# Substitutions in an antibody Fv against a Tepidiphilus macro domain

How does an antibody grip a surface made largely of loops? This site, on a macro domain-containing protein from Tepidiphilus, is rich in glycine, so much of what it offers is bare backbone, interspersed with hydrophobic side chains and charges of both signs. A binder has to fit that uneven surface while compensating the polar groups it takes out of water.

Target sequence: MSQDDGITFHPDGSIPQHGEVFAFGANLAGRHGGGAAAEAVRRFGAQMGVGWGYMGTPPRHSFAIPTLDENFEVLPLEEIKRYVERFIQFVAEHPQLRFFITRVGCGIAGYRDEQIAPLFRPLIAIGRCSFAEQWRPYLLEG

Starting Fv: VH: QVQLVQSGAEVKKPGASVKVSCKAFGYTFTSYGIHWVRQAPGQGLEWVGWINNKKGDTNYAQKFQGRVTMTRDTSISTAYMELSRLRSDDTAVYYCARFDLEFRYLDIWGQGTMVTVSS VL: DIQMTQSPSSVSASVGDRVTIACRASESIYSQLNWYQQRPGKAPQLLIYAADNLQSGVPSRFSGSGSGTDFTLTINSLQPEDFATYYCQQFSDGRITFGGGTKLEIK

Predicted structure:
Amino acid sequence: MSQDDGITFHPDGSIPQHGEVFAFGANLAGRHGGGAAAEAVRRFGAQMGVGWGYMGTPPRHSFAIPTLDENFEVLPLEEIKRYVERFIQFVAEHPQLRFFITRVGCGIAGYRDEQIAPLFRPLIAIGRCSFAEQWRPYLLEG
Amino acid sequence: QVQLVQSGAEVKKPGASVKVSCKAFGYTFTSYGIHWVRQAPGQGLEWVGWINNKKGDTNYAQKFQGRVTMTRDTSISTAYMELSRLRSDDTAVYYCARFDLEFRYLDIWGQGTMVTVSS
Amino acid sequence: DIQMTQSPSSVSASVGDRVTIACRASESIYSQLNWYQQRPGKAPQLLIYAADNLQSGVPSRFSGSGSGTDFTLTINSLQPEDFATYYCQQFSDGRITFGGGTKLEIK
Repeated sequence: MSQDDGITFHPDGSIPQHGEVFAFGANLAGRHGGGAAAEAVRRFGAQMGVGWGYMGTPPRHSFAIPTLDENFEVLPLEEIKRYVERFIQFVAEHPQLRFFITRVGCGIAGYRDEQIAPLFRPLIAIGRCSFAEQWRPYLLEG
Repeated sequence: QVQLVQSGAEVKKPGASVKVSCKAFGYTFTSYGIHWVRQAPGQGLEWVGWINNKKGDTNYAQKFQGRVTMTRDTSISTAYMELSRLRSDDTAVYYCARFDLEFRYLDIWGQGTMVTVSS
Repeated sequence: DIQMTQSPSSVSASVGDRVTIACRASESIYSQLNWYQQRPGKAPQLLIYAADNLQSGVPSRFSGSGSGTDFTLTINSLQPEDFATYYCQQFSDGRITFGGGTKLEIK
């Protein structure tokens, strides 16, 4: 499947330009003090105290995917996988939305791109997503 | 009263090692990290590395990889930096600083430890 | 690693002046840019975090702005105690980079 059919890539640290849902890594307490989480609060309708799910309204909207618990301890990869699976279901159920996906779990949570990016592979078939350029080799056959 | 208190000045010969301590007061040590930053005389700030006080995981600047070891003892709220195979250009003030995992800033700094390496 | 280019390296100004210091990141860092003040012989102190938030106890004459790659620190109505060196700092991928510093000298 070619990437021009709804999958694109963006520079790490950039922000959505076309009203996409800003998907970011969060802690379960919703303490969004730094990185992509703080940007989500500033620009994309994320709410302090909310650590999971869709927030805001188009064009300023976001989706929190937990990667840390309420004490800033990293979640096991299997637990992150379950949250990512629920996020993928959300993408599939909202064909009107487009998604801008940051390097979830690769910041303060400390996972490597090759550990996290493969969890998002089902989105390749769904489309409507932009991923960080660093994830390209782990999402696509290399 | 939140503060970091570092061990005293050290004078070393080339080839030796130095271990600097950083004791935390007035806050939950394991809820934060400790970064080590050095400053050679008349120069800017240079990052050495950091340790997550709870997990014990470390990340070192590439320049120091293989020569620096950062540890902590959570029972006495103390972080340590050990630098081995010292050279004259390691002469600097070494600071420890508290790292807030949420806001990702260095909000409390120790007083600094002068390490002088001279032949 | 992300490079932080800070300018100017030094500046002379008079009490009451407005001074602006720039910091540029080699890659986008959102708004994750902090500013520190270091007075002679002292440890650095956090001044501004996340580009534009004043740390508690910092006088309102200090302000920060910027996002992405370009950031500024502004001191309005410069005071004698503002004589210091200023550093910007970013954190990404578990690593810190400081700018080279700006030494502010008061005429």

Every structure and outcome here is a computed prediction, and none has been tested experimentally. Antibody residues are labelled heavy or light, and numbering runs sequentially along each chain. Each variant is built on the working design, the best one so far, and compared with it.

1. Heavy Lys54→Arg alters a CDR-H2 residue that rests against target Glu73 and forms a salt bridge with it. Introducing this substitution increases the predicted affinity. Arginine keeps the bridge and also reaches target Asn71, probably because its broad guanidinium group covers more of the loop. The substitution is carried forward.

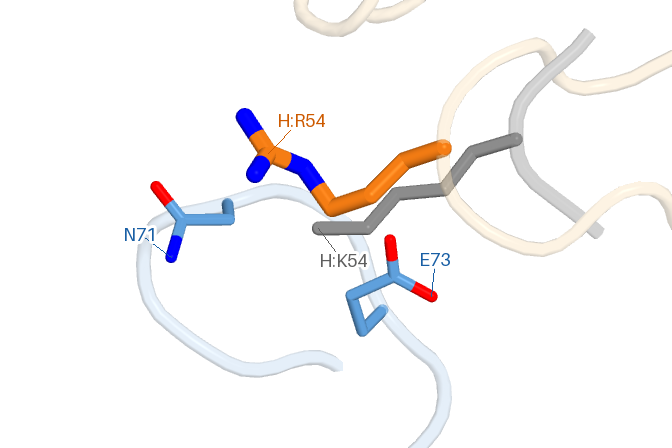
Heavy Lys54→Arg is shown with the old side chain in gray, the new one in orange, and target Asn71 and Glu73 in blue. In every panel, a dashed line is a polar contact in that particular model; only those that persist from model to model count as bonds in the text.

2. Heavy Glu102→Tyr, heavy Phe103→Leu and light Tyr30→Arg come together. In CDR-H3, the glutamate pairs with target Arg31, touches Phe72 and hydrogen-bonds to the backbone of Gly33 and Gly34, while the phenylalanine lies on target Gly33. The CDR-L1 tyrosine covers target Gly13, Ile15, Phe22, Ala36 and Glu39. The effect on predicted binding is severely detrimental. The variant cannot be placed reliably on the target, so its contacts are unknown and no single substitution can be blamed. All are dropped.

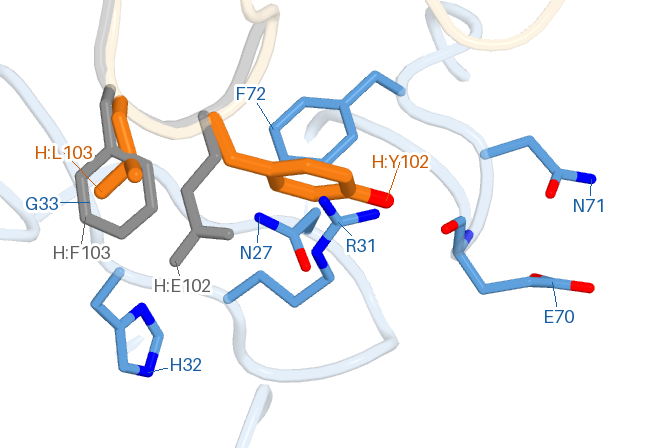
Heavy Glu102→Tyr and Phe103→Leu are laid onto the earlier design's pose, near target Arg31, His32, Gly33 and Phe72.

3. Heavy Arg104→Gly removes a CDR-H3 side chain that lies against target Gly34 and Ile108. Following this substitution, the complex is predicted to be much less stable. No dependable binding geometry emerges, but glycine plausibly both leaves a gap and loosens the loop. The working design stands.

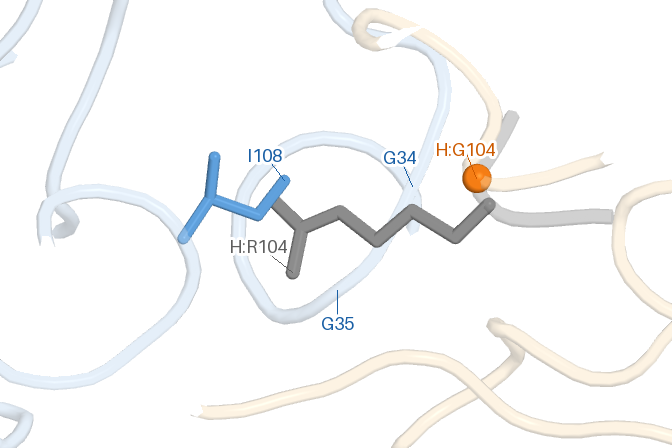
Heavy Arg104→Gly is shown with target Gly34, Gly35 and Ile108.

4. Heavy Asn52→Arg lengthens a CDR-H2 residue that only grazes target Phe72 and Glu73. With this substitution, predicted binding improves greatly. Arginine hydrogen-bonds to the backbone of target Ile108, and heavy Trp50 now settles against the same residue. A long hydrogen-bond donor apparently spans a gap that asparagine cannot, outweighing losses such as the salt bridge from light Asp52 to target Arg42. This becomes the working design.

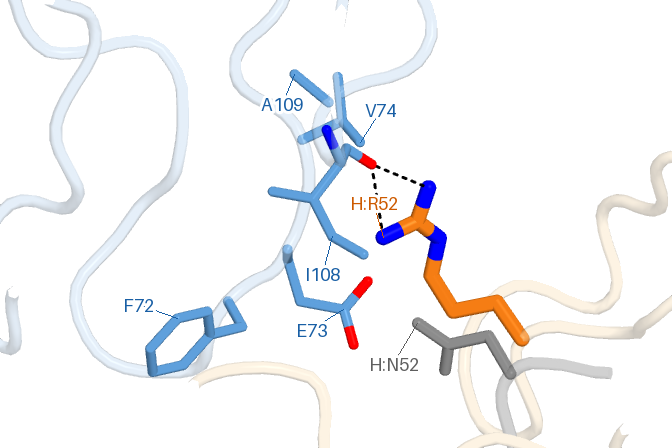
Heavy Asn52→Arg is shown among target Phe72, Glu73, Val74, Ile108 and Ala109.

5. Heavy Phe99→Tyr adds a hydroxyl to a CDR-H3 ring that sits on target Ile108. The variant's predicted affinity sinks far below that of the working design. The ring still meets target Ile108, but light Phe91 no longer does, and heavy Glu102 loses its hydrogen bond to target Gly33. The hydroxyl may be hard to accommodate in this hydrophobic spot, displacing its neighbours. Phenylalanine stays.

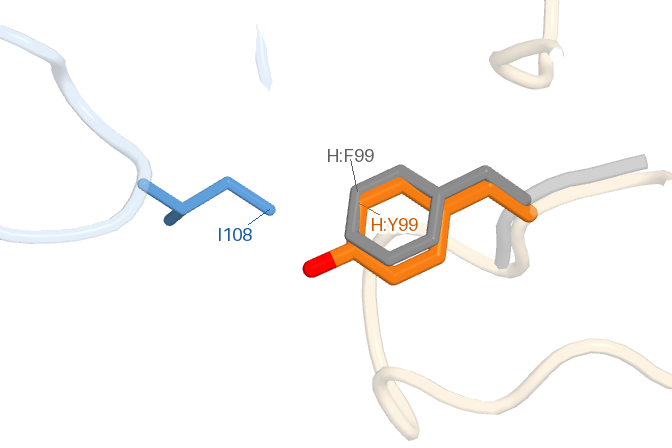
Heavy Phe99→Tyr is shown beside target Ile108.

6. Heavy Arg104→Glu reverses the charge of the side chain lying on target Gly34 and Ile108. With glutamate installed, the Fv is expected to be a superior binder. The new residue keeps only the Gly34 contact, while heavy Arg52 gains a hydrogen bond to the backbone of target Phe72 and heavy Lys55 meets target Glu73. Taken with the glycine variant, this suggests that the position needs a side chain of some length but no positive charge. Glutamate is adopted.

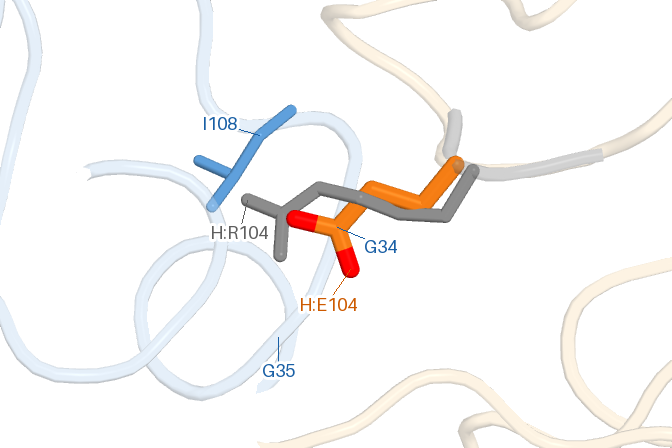
Heavy Arg104→Glu is shown with target Gly34, Gly35 and Ile108.

7. Heavy Leu101→Met changes a CDR-H3 residue in contact with target Phe72 and Ile108. Introducing methionine leaves the predicted affinity essentially unchanged. It touches the same residues, and its flexible hydrophobic chain probably fills much the same space. The working design keeps leucine.

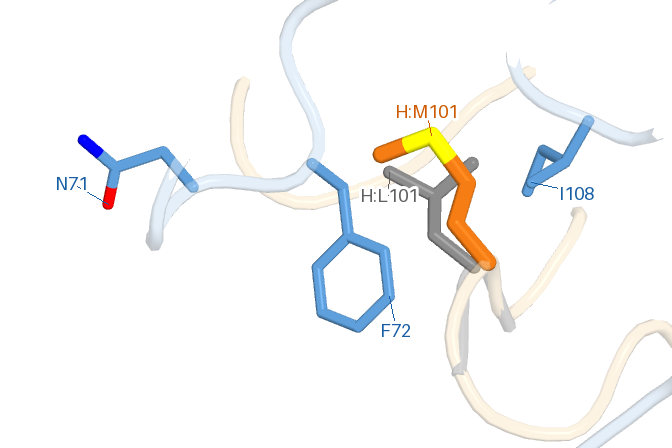
Heavy Leu101→Met is shown near target Asn71, Phe72 and Ile108.

8. Light Glu27→Met, Tyr30→Arg and Phe91→Trp are made together. The glutamate sits near the similarly charged target Asp12, the tyrosine covers the patch around target Phe22, and the CDR-L3 phenylalanine touches target Ile108. The computed effect on binding is detrimental. Methionine removes the repulsion but scarcely reaches the target, and tryptophan preserves the Ile108 contact. Arginine bonds to the backbone of target Ser14 but gives up Ala36, and several CDR-H2 contacts disappear. Losing the aromatic ring at light 30 may be the cost, although this variant does not isolate it. None is kept.

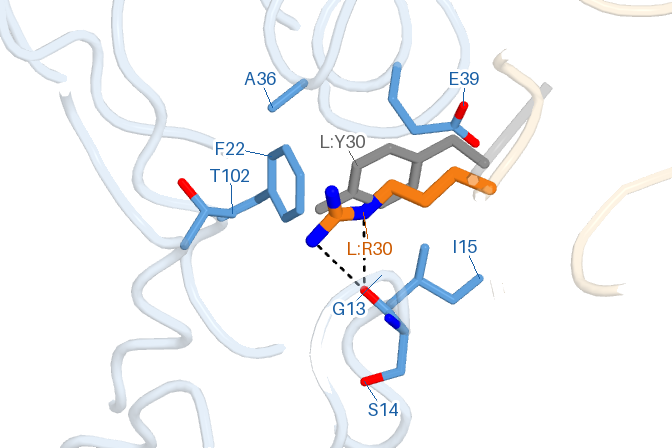
Light Tyr30→Arg is shown with target Gly13, Ser14, Ile15, Phe22, Ala36 and Glu39.

9. Heavy Arg52→Met replaces the residue that bonds to the backbone of target Phe72 and Ile108 and leans on Glu73. Following this substitution, the modelled complex is less stable. Methionine merely brushes target Phe72, and heavy Trp50 loses touch with target Ile108. Length without hydrogen-bond donors seems insufficient, and arginine remains.

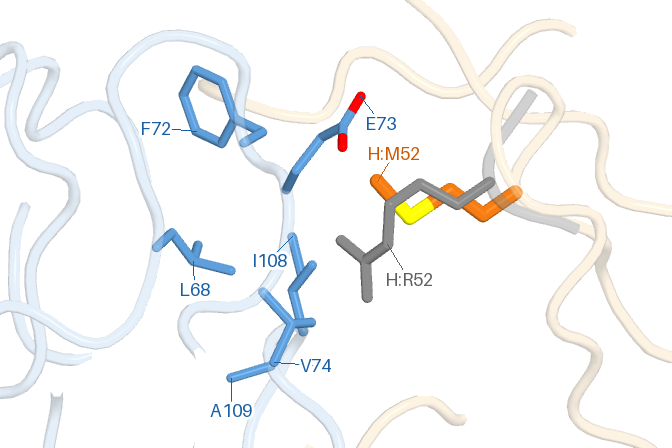
Heavy Arg52→Met is shown among target Leu68, Phe72, Glu73 and Ile108.

10. Heavy Glu102→Tyr, now alone, replaces the residue that pairs with target Arg31, touches Gly33 and Phe72, and bonds backbone to backbone with Gly34. With tyrosine, predicted binding weakens sharply. The ring lies against target Arg31, His32, Gly33 and Phe72, but the salt bridge and backbone bond are gone. Added packing apparently cannot repay those polar losses, so glutamate stays.

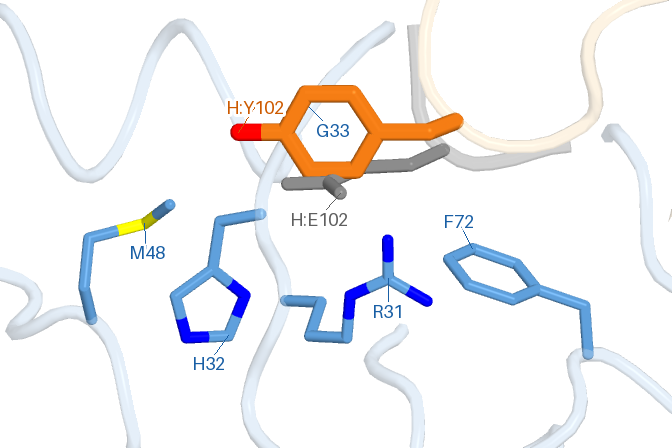
Heavy Glu102→Tyr is shown with target Arg31, His32, Gly33, Met48 and Phe72.

11. Heavy Glu102→Leu exchanges the same partner of target Arg31 for a nonpolar residue of similar size. This variant's computed affinity falls far below that of the working design. Leucine retains the backbone bond to target Gly34 and still touches Arg31 and Gly33, but loses the salt bridge and the Phe72 contact. Both replacements lack the bridge, which makes charge pairing the likeliest requirement. The working design is unchanged.

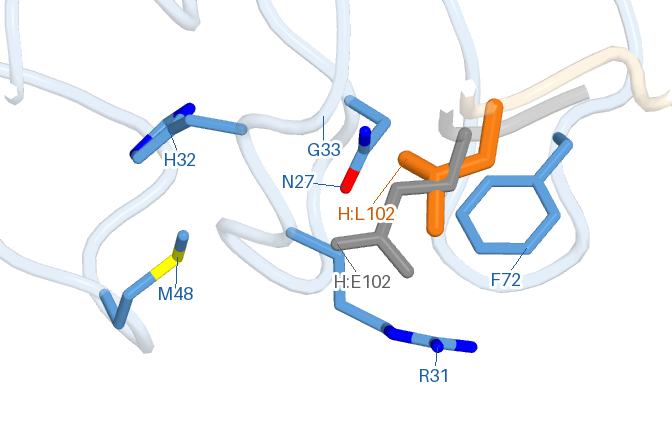
Heavy Glu102→Leu is shown with target Asn27, Arg31, His32, Gly33 and Phe72.

12. Heavy Leu101→Ile moves the branch point of the side chain touching target Phe72 and Ile108. With isoleucine installed, the Fv is predicted to be a far inferior binder. Those contacts persist, and heavy Arg54 parts from target Asn71 just as in the tolerated methionine variant, so the contacts do not explain the drop. Branching next to the backbone may strain the loop. Leucine is retained.

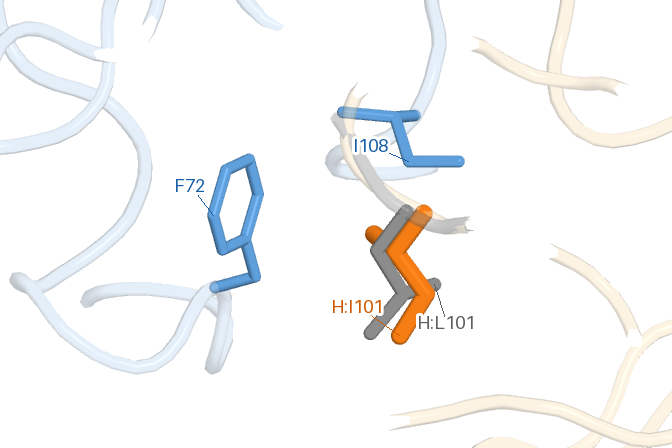
Heavy Leu101→Ile is shown beside target Phe72 and Ile108.

13. Heavy Arg52→Glu puts an acid where arginine bonds to the backbone of target Phe72 and Ile108, beside Glu73. Introducing it greatly decreases the predicted affinity. The hydrogen bonds vanish, the new carboxylate lies near that of target Glu73, and heavy Phe99 comes away from target Ile108. Repulsion probably explains why this costs more than methionine does. Arginine stays.

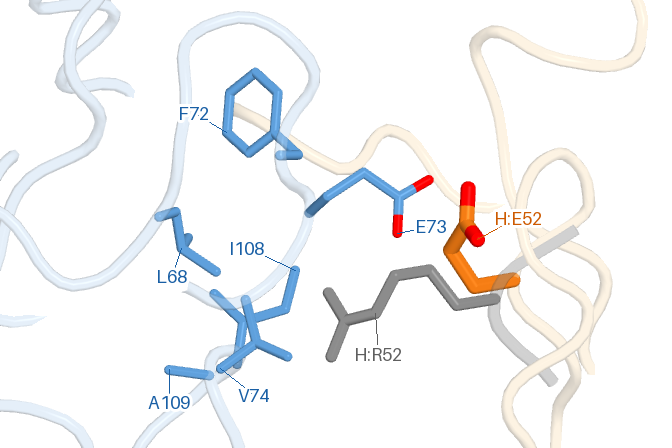
Heavy Arg52→Glu is shown among target Phe72, Glu73, Val74 and Ile108.

14. Light Tyr30→Trp, Gln32→Asn and Ser92→Lys are combined. The tyrosine covers the patch around target Phe22, the glutamine rests on target Gly34 and Gly35, and the CDR-L3 serine has no lasting contact. The effect on predicted binding is favorable. Tryptophan bonds to the backbone of target Gly13 and Ser14 and extends to Gly35 and Thr102, though it leaves Ile15. Asparagine bonds to the backbone of target Gly35, as heavy Glu104 now does too. Lysine engages target Asp12 through a salt bridge and a hydrogen bond to its backbone. Any of these could contribute, so the credit belongs to the set, which is adopted.

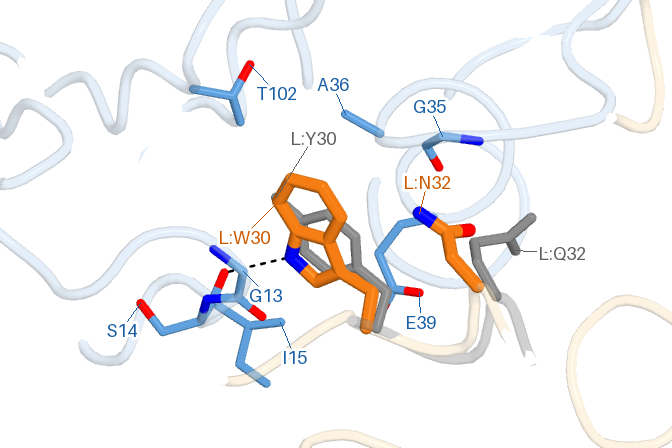
Light Tyr30→Trp and Gln32→Asn are shown with target Gly13, Ser14, Gly35, Ala36, Glu39 and Thr102.

The best design overall is variant 14, which is predicted to bind far better than the starting Fv and has a confidently modelled interface. It carries heavy Asn52→Arg, Lys54→Arg and Arg104→Glu, with light Tyr30→Trp, Gln32→Asn and Ser92→Lys.

Final Fv: VH: QVQLVQSGAEVKKPGASVKVSCKAFGYTFTSYGIHWVRQAPGQGLEWVGWIRNRKGDTNYAQKFQGRVTMTRDTSISTAYMELSRLRSDDTAVYYCARFDLEFEYLDIWGQGTMVTVSS VL: DIQMTQSPSSVSASVGDRVTIACRASESIWSNLNWYQQRPGKAPQLLIYAADNLQSGVPSRFSGSGSGTDFTLTINSLQPEDFATYYCQQFKDGRITFGGGTKLEIK

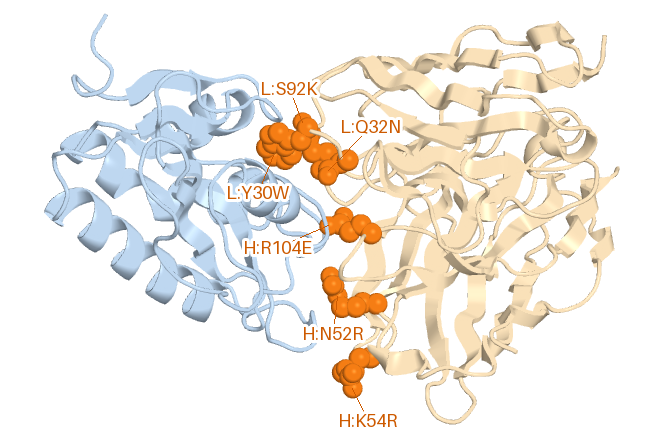
The whole final complex shows the target in pale blue and the binder in pale orange, with side chains that differ from the start as orange spheres.

Against this target, the predictions favor a binder that hydrogen-bonds to exposed loop backbone and pairs the nearby charges. The clearest preferences are arginine at heavy 52, reaching the backbone of target Phe72 and Ile108, and glutamate at heavy 102, facing target Arg31. The hydrophobic contacts favor phenylalanine at heavy 99 and leucine or methionine at heavy 101. Arginine suits heavy 54, beside target Glu73, and glutamate suits heavy 104, against the target's glycine-rich loop. Light Trp30, Asn32 and Lys92 are favored as a group.

The predictions disfavor a nonpolar or acidic residue at heavy 52, loss of the acid at heavy 102, and glycine at heavy 104. Arginine at light 30 is suspect, though it appears only in combinations. Even conservative changes near target Ile108 call for care, since an added hydroxyl at heavy 99 or a shifted branch at heavy 101 carries a large predicted cost.